Minibinder designs against a Methanomicrobia protein-glutamate methylesterase

The target was the protein-glutamate methylesterase/protein-glutamine glutaminase from Methanomicrobia, possibly a single domain of it, with this sequence: MTKVETKTVMIVDDEPDVLDTVAQILVTNGYKTIEAKDGQECLDRLREEIPDIILLDIMMPGLTTEEILRAIEKDNRLSGVKIIFLTAIHMPEAEEGGLLASKQVVDFIEKPFTIRRMINAIEKAICCFQILNVSRI

The starting design was a minibinder of 69 residues: PRAFFEFYKRYYRELQLFILENMTTEEDEERGERAIAEFHSIMTRARNGEMSEEDAKEALDELLEELKQ

Folding the sequences together gives this model.
């Protein structure tokens, strides 16, 4: 079958209006979405459904980004999930903290971001995965 | 650090929502990127002490006003 499957994108952000707006844009662009407003809800939803991509805000109250990343890394069901961080202007500190050591972290988007920047990052993550799967056959 | 974080989040939310809701064309993309660059410039200068919080707030208010025109 040559048809590309509909991809699912999880959005994790504690700003409810931003979360809702991003989800609507992604649906308009042909993605299924899962919304989570904090790290605990993110992990709870991951028990129920596995997305292809997580857009993960790194400046949320509650569970730290490191705790969320470690939980995802420890779950073999989630090994194919790609993570794109939504970062504030303090990205160099996050890099020094080792957040980018995971192979599942494939990109970052500085906040605030444009629709095109977000869609391009998602498409890049999908394109690399799809190309690899096809060539393995 | 907490006071700066709350200051950042306030302006981030408004700018982010405006961009996502109103800047859908390729021409809008360039305007959005310039506004984002100016936002980061203001926030960096405020963090570094090169601009007072009051001056940064005024610059951010002006940025948003110009963008919404």
């Amino acid at each position: 079958m040559t048809k590309v499957e509909t991809k699912t994108v999880m959005i994790v952000d504690d700003e409810p209006d931003v979360l809702d707006t991003v989800a609507q844009i992604l649906v308009t662009n042909g993605y299924k979405t899962i919304e989570a407003k904090d790290g605990q809800e993110c992990l709870d939803r991951l028990r129920e459904e596995i997305p292809d991509i997580i857009l993960l805000d790194i400046m949320m109250p509650g569970l730290t980004t490191e705790e969320i990343l470690r939980a995802i890394e420890k779950d073999n069901r989630l090994s194919g999930v790609k993570i794109i961080f939504l970062t504030a202007i303090h990205m160099p500190e996050a890099e020094e903290g080792g957040l980018l050591a995971s192979k599942q972290v494939v990109d970052f988007i500085e906040k605030p971001f444009t629709i095109r920047r977000m869609i391009n990052a998602i498409e890049k993550a999908i394109c690399c995965f799809q190309i690899l799967n096809v060539s393995r056959i | 650090p907490r006071a700066f974080f709350e200051f950042y989040k306030r302006y981030y939310r408004e700018l982010q929502l405006f961009i996502l809701e109103n800047m859908t064309t390729e021409e809008d993309e360039e305007r959005g990127e310039r506004a984002i660059a100016e936002f980061h410039s203001i926030m960096t200068r405020a963090r570094n002490g090169e601009m007072s919080e009051e001056d940064a707030k005024e610059a951010l208010d002006e940025l948003l006003e110009e963008l919404k025109q």

The site on the target combined a helical stretch carrying D17, V18, T21 and I25 with the segment from K111 to R116, flanked by E15, M59 and A88. The binder lay across it using its first two helices. All structures and binding effects described here were computed, not measured, and may be mistaken.

The first design carried L17V+E26W. In the binder's first helix, L17 had rested on target D17 and V18, while E26 in the second helix had only grazed target R116. The pair was predicted to weaken binding and was dropped. V17 reached the same partners, W26 found no lasting contact, and binder E33 gained a hydrogen bond to target T114. A shorter valine may have covered the surface less well, or removing an acid near R116 may have been costly.

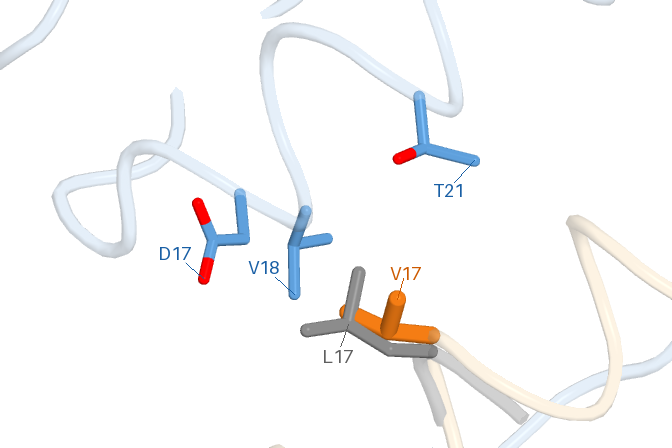
Binder mutation L17V beside target D17, V18 and T21, with the old side chain in gray, the new one in orange and target residues in blue. Each close-up shows one of several predicted models, with close polar atoms joined by dashes; the text follows the consensus of the predictions, so the two can differ.

Y12M replaced a first-helix tyrosine that had lain against target K111 and P112. Predicted affinity rose, and this became the best design so far. M12 touched only K111, binder Q16 lost contact with target V18, and binder H40 lost its hydrogen bond to the K111 backbone. These losses did not explain the gain, although a flexible methionine may have fitted more comfortably than a rigid ring.

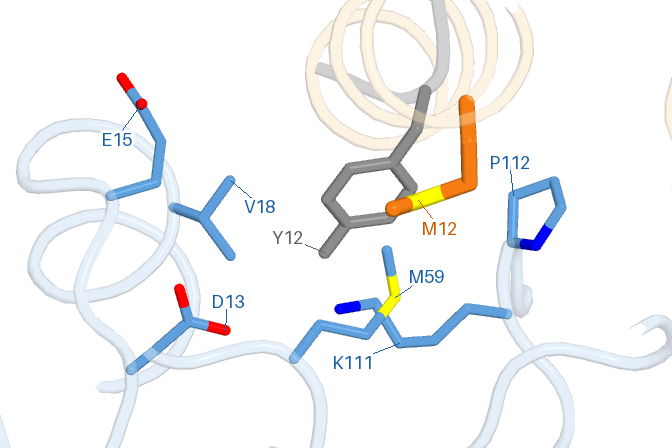
Y12M with target E15, V18, K111 and P112.

L20V shortened a side chain late in the first helix, where leucine had met target T21 and I25. The design ranked lower than the best design so far, and leucine stayed. V20 no longer reached I25, and binder I19 came away from target T114, though binder Q16 regained target V18. This largely nonpolar patch probably needed more reach than valine offered.

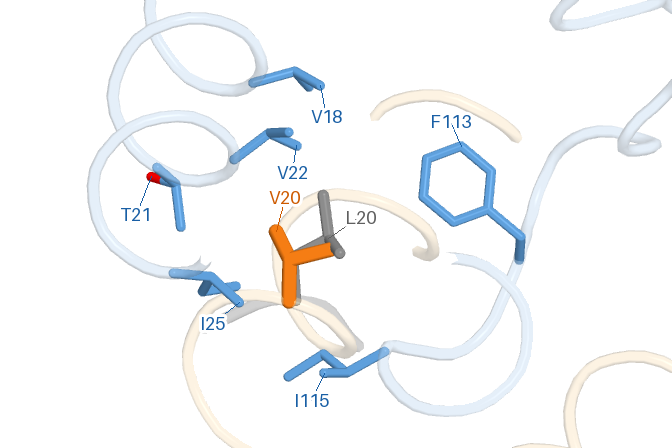
L20V among target T21, V22, I25 and I115.

M43T+T44E altered the second helix, where M43 had made no stable contact with the target and T44 had brushed target H90. Predicted affinity was essentially unchanged, and neither mutation was kept. T43 stayed clear of the target and E44 remained marginal at H90, while binder R13 formed a salt bridge with target D17. Both mutated positions seemed too peripheral to matter much.

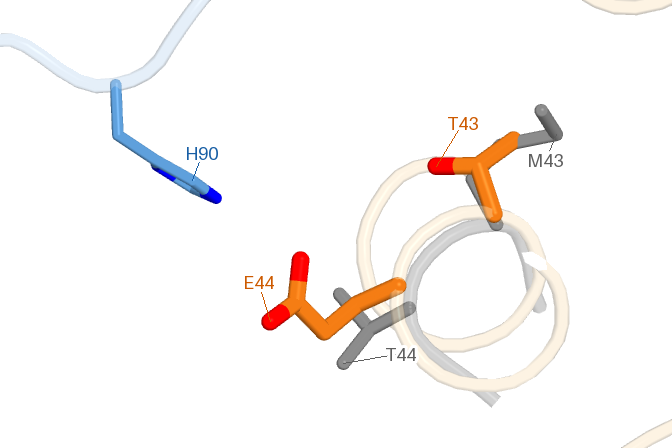
M43T+T44E near target H90.

In F5M+L15A, the first helix gave up a phenylalanine that had leaned on target M59 and a leucine that had sat against target P112. These mutations were expected to reduce affinity and were set aside. M5 scarcely reached M59. A15 still touched P112, as binder M12 and I19 now did too. The smaller side chains probably buried less nonpolar surface, though either could have been responsible.

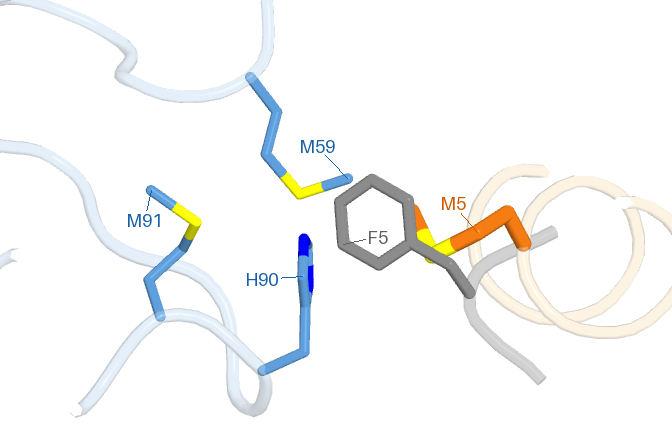
F5M with target M59, H90 and M91.

Q16Y changed a first-helix glutamine that had nestled against target P112 and F113 and hydrogen-bonded to the F113 backbone. Predicted affinity fell sharply, so glutamine was retained. The variant could not be placed reliably on the target, leaving its contacts unknown. A likely explanation was that tyrosine could not reproduce the geometry with which the glutamine amide met the target backbone.

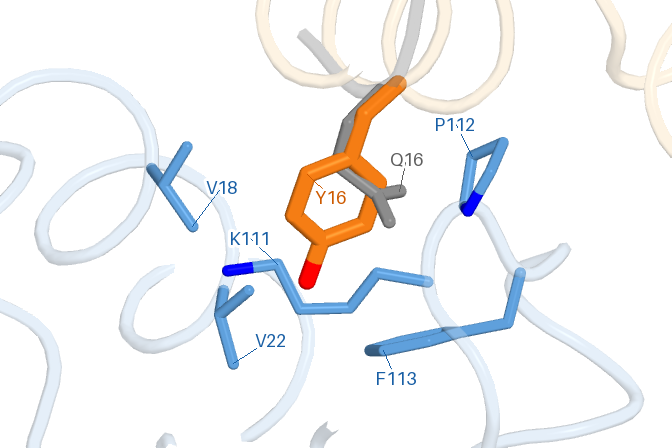
Q16Y beside target V18, P112 and F113.

I19A+R47F made a change in each helix. Binder I19 had contacted target T114, and R47 had been at the edge of target H90. The design ranked far lower and was discarded. A19 only skimmed target F113, and binder E29 lost both its packing and its hydrogen bond with T114. F47 settled against H90 and binder H40 recovered its bond to the target K111 backbone, without compensating. Loosening around T114 was a plausible cause, but the alanine was not tested alone.

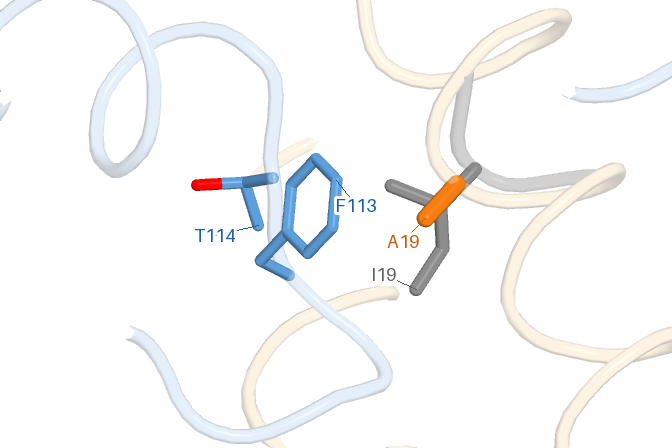
I19A next to target F113 and T114.

M12L+L20I exchanged hydrophobic residues in the first helix, where M12 had touched target K111 and L20 had touched target T21 and I25. The combination was predicted to impair binding and was not carried forward. Yet L12 added target P112, I20 added target I115, and binder R13 and H40 gained polar interactions. The contacts did not account for the result. Side-chain shape may have mattered, since isoleucine, like valine, branches close to the backbone and suits a helix less well than leucine.

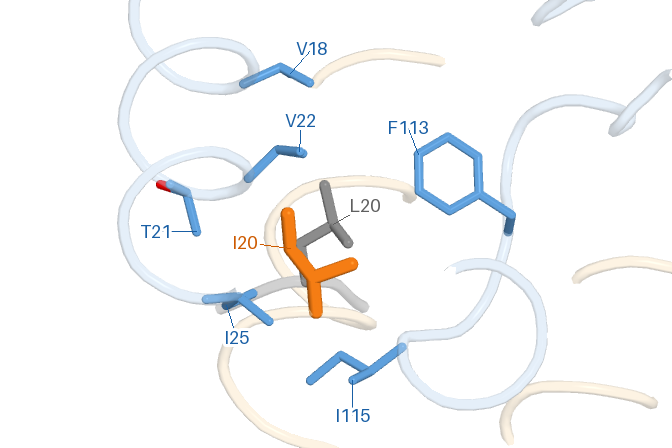
L20I among target T21, I25, F113 and I115.

I19Q+E33W replaced the binder isoleucine lying against target T114 and a second-helix glutamate that had lightly touched target T114 and R117. A large loss of affinity was predicted, and the pair was rejected. No dependable bound arrangement emerged. A polar group at position 19 or a bulky ring at position 33 could each have disturbed the fit around T114.

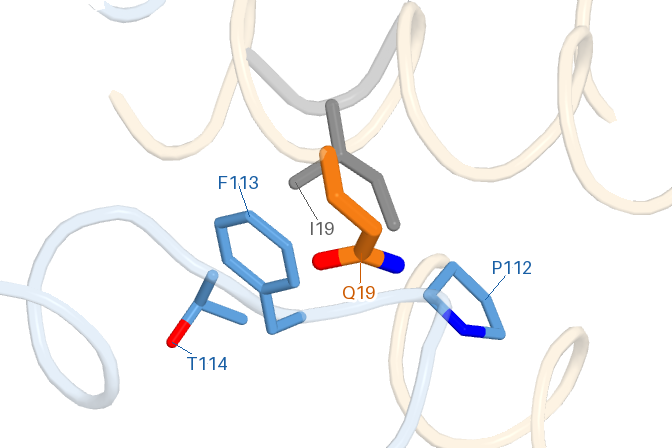
I19Q with target P112, F113 and T114.

T24H+E29N acted near the turn between the binder's helices. T24, in the loop, had hardly reached target I115, while E29 had hydrogen-bonded to target T114 and lain against it and R116. The pair was predicted to strengthen binding and joined Y12M in the best design so far. H24 rested on target I25 and I115, and N29 preserved the glutamate's interactions. Binder L20 also gained target V22, while binder I19 drew back from T114. Fuller coverage of the nonpolar patch may have helped, though the credit could not be divided between the mutations.

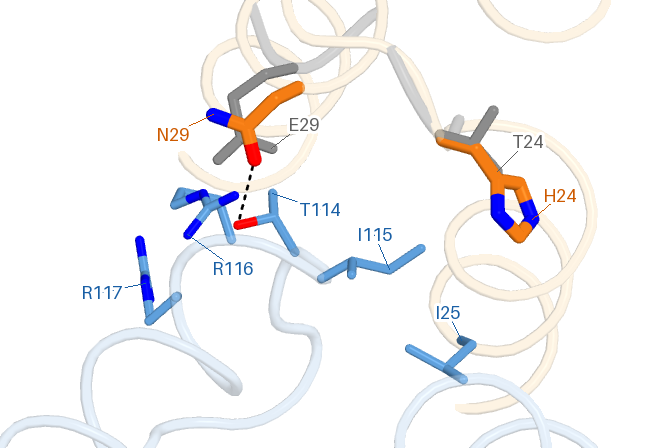
T24H+E29N with target I25, T114, I115 and R116.

K9M+E30D changed a first-helix lysine, by then lying against target M59, and a second-helix glutamate with no persistent target contact. This design ranked higher and became the best design so far, with both mutations kept. M9 met target A88, which binder Y8 relinquished, and D30 formed a salt bridge with target R116. Binder E33 also paired with R116, and binder N29 hydrogen-bonded to the backbone of target I115 and R116. The benefit could have come from acids gathering around the arginine, from methionine suiting the nonpolar alanine, or from both.

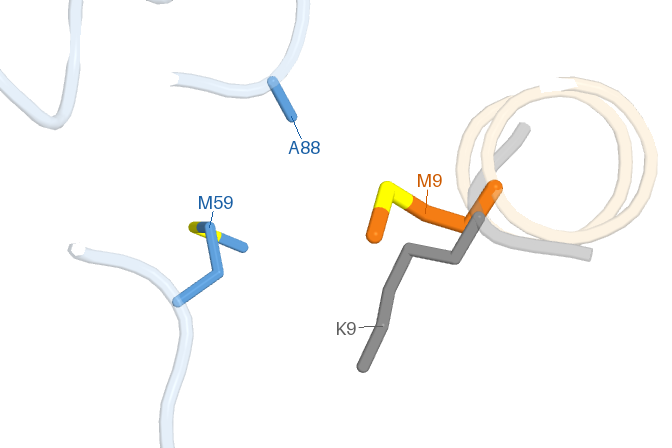
K9M beside target M59 and A88.

Q16L+E21H substituted the binder glutamine bonded to the target F113 backbone, along with a first-helix glutamate in glancing contact with target T21. It was predicted to impair binding severely and was abandoned. The model gave no trustworthy placement from which to read contacts. Leucine is near glutamine in size but has no hydrogen-bonding side chain, which pointed to the missing amide, although H21 may have contributed.

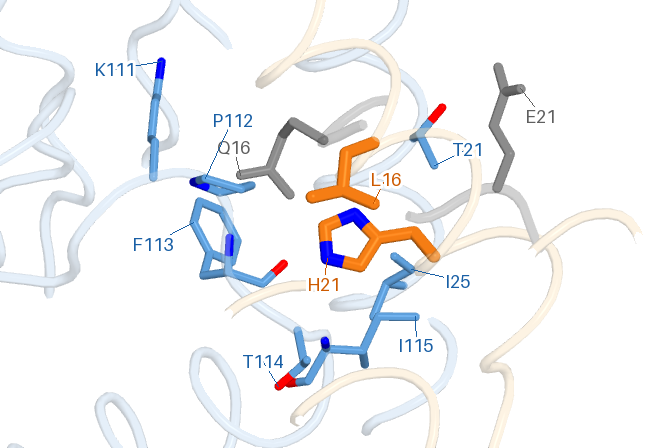
Q16L+E21H laid onto the earlier design's pose, with target T21, I25, P112 and F113.

Q16L+N29E paired the same substitution with a return to glutamate at binder position 29, where asparagine had bonded to the backbone of target I115 and R116. Predicted affinity fell steeply, and neither change was adopted. The binding arrangement was again uncertain. Earlier designs had accommodated E29, so losing Q16 was the likelier cause, though both mutations replaced residues that had held the target backbone.

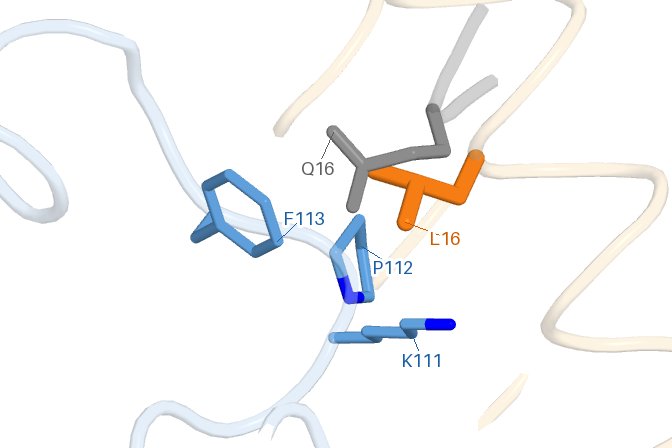
Q16L beside target K111, P112 and F113.

L20F+R47F introduced aromatic rings where binder L20 had covered target T21, V22 and I25 and binder R47 had just brushed target I89. The design ranked lower, leaving the best design so far unchanged. F20 kept leucine's partners and extended to target F113 and I115, whereas F47 had no consistent partner. The wider contact did not explain the decline. The ring at position 20 may have crowded the patch, or the fault may have lain with R47F, which was never tried alone.

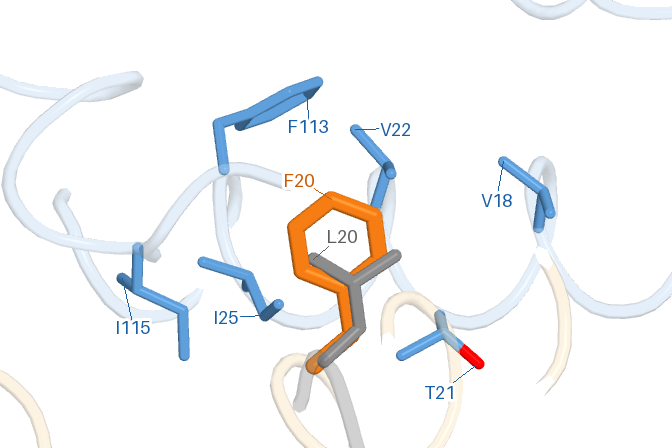
L20F among target T21, V22, I25, F113 and I115.

Q16F+G32T replaced the binder glutamine at target P112 and F113 and a second-helix glycine that had only just reached target T114. The mutations were expected to reduce affinity greatly and were not retained. No reliable complex was obtained. As with tyrosine and leucine, the loss of glutamine's backbone hydrogen bond offered a consistent explanation, and threonine may also have taken up space that glycine had left free.

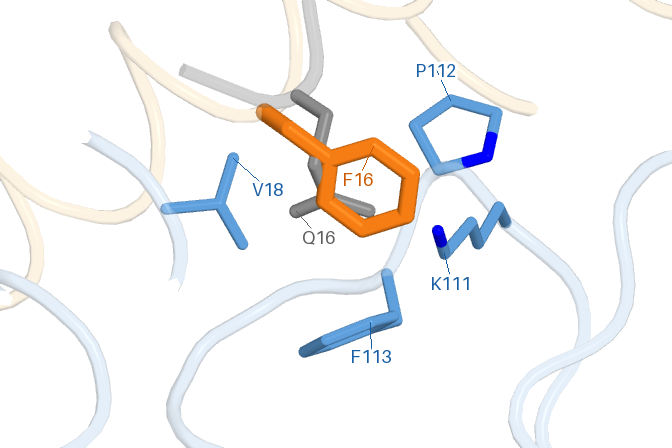
Q16F laid onto the earlier design's pose, with target V18, K111, P112 and F113.

E6P+I19L changed the first helix at E6, which had no regular target contact, and I19, by then only loosely touching target F113, T114 and I115. The design ranked about level with the best design so far and did not replace it. P6 stayed off the target, and L19 skimmed target P112, F113 and I115. Binder E33 traded its salt bridge with target R116 for a hydrogen bond and packing with T114. Leucine probably preserved enough nonpolar bulk, and proline may have been tolerated because it lay early in the helix.

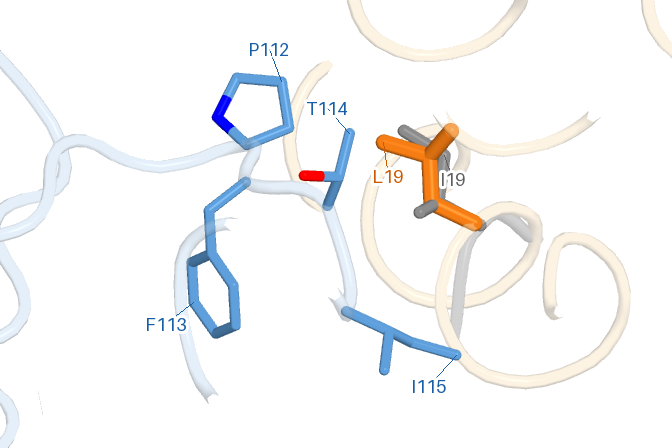
I19L with target P112, F113, T114 and I115.

The best design overall carried K9M+Y12M+T24H+E29N+E30D. It ranked far higher than the starting design, and its interface was modelled with confidence. Its sequence was: PRAFFEFYMRYMRELQLFILENMHTEEDNDRGERAIAEFHSIMTRARNGEMSEEDAKEALDELLEELKQ

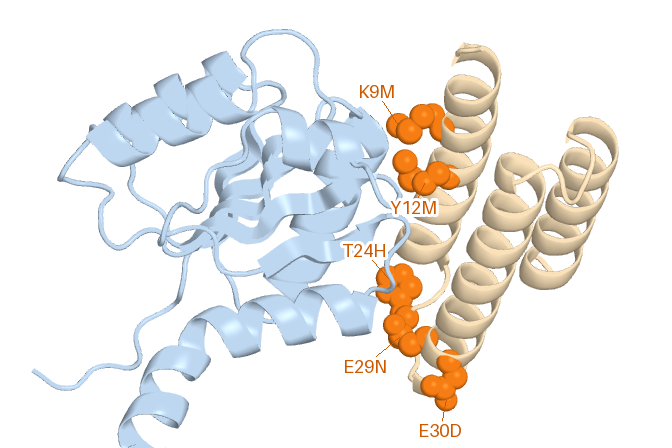
The whole final complex, with the target in pale blue, the binder in pale orange and side chains that differ from the start as orange spheres.

Taken together, the predictions favored a binder that held the target's exposed backbone from K111 to R116. Glutamine at binder position 16, bonded to target F113, appeared central, since every design replacing it ranked far lower. Binder Y8 and N29 supplied further backbone hydrogen bonds, while binder M12, L15, I36 and F39 surrounded target P112 with nonpolar side chains. Methionine was preferred to tyrosine at position 12, the only gain traced to a single mutation. Along the target helix, the predictions favored leucine at binder position 20, with L17 beside it and R13 paired with target E15. At the ends of the site, binder F5 and M9 covered target M59 and A88, binder H24 covered target I115, and binder E26, D30 and E33 offered negative charge to target R116. Support for M9, H24, N29 and D30 came only from paired mutations.

The predictions argued against replacing binder Q16 or shortening L20 to valine. Less directly, they disfavored isoleucine or phenylalanine at binder position 20, smaller side chains at positions 5, 15 and 17, and a small or polar residue at position 19. Additional contacts alone were a poor guide to predicted affinity, which seemed to depend more on well-fitted nonpolar side chains and on polar groups placed to meet the target backbone.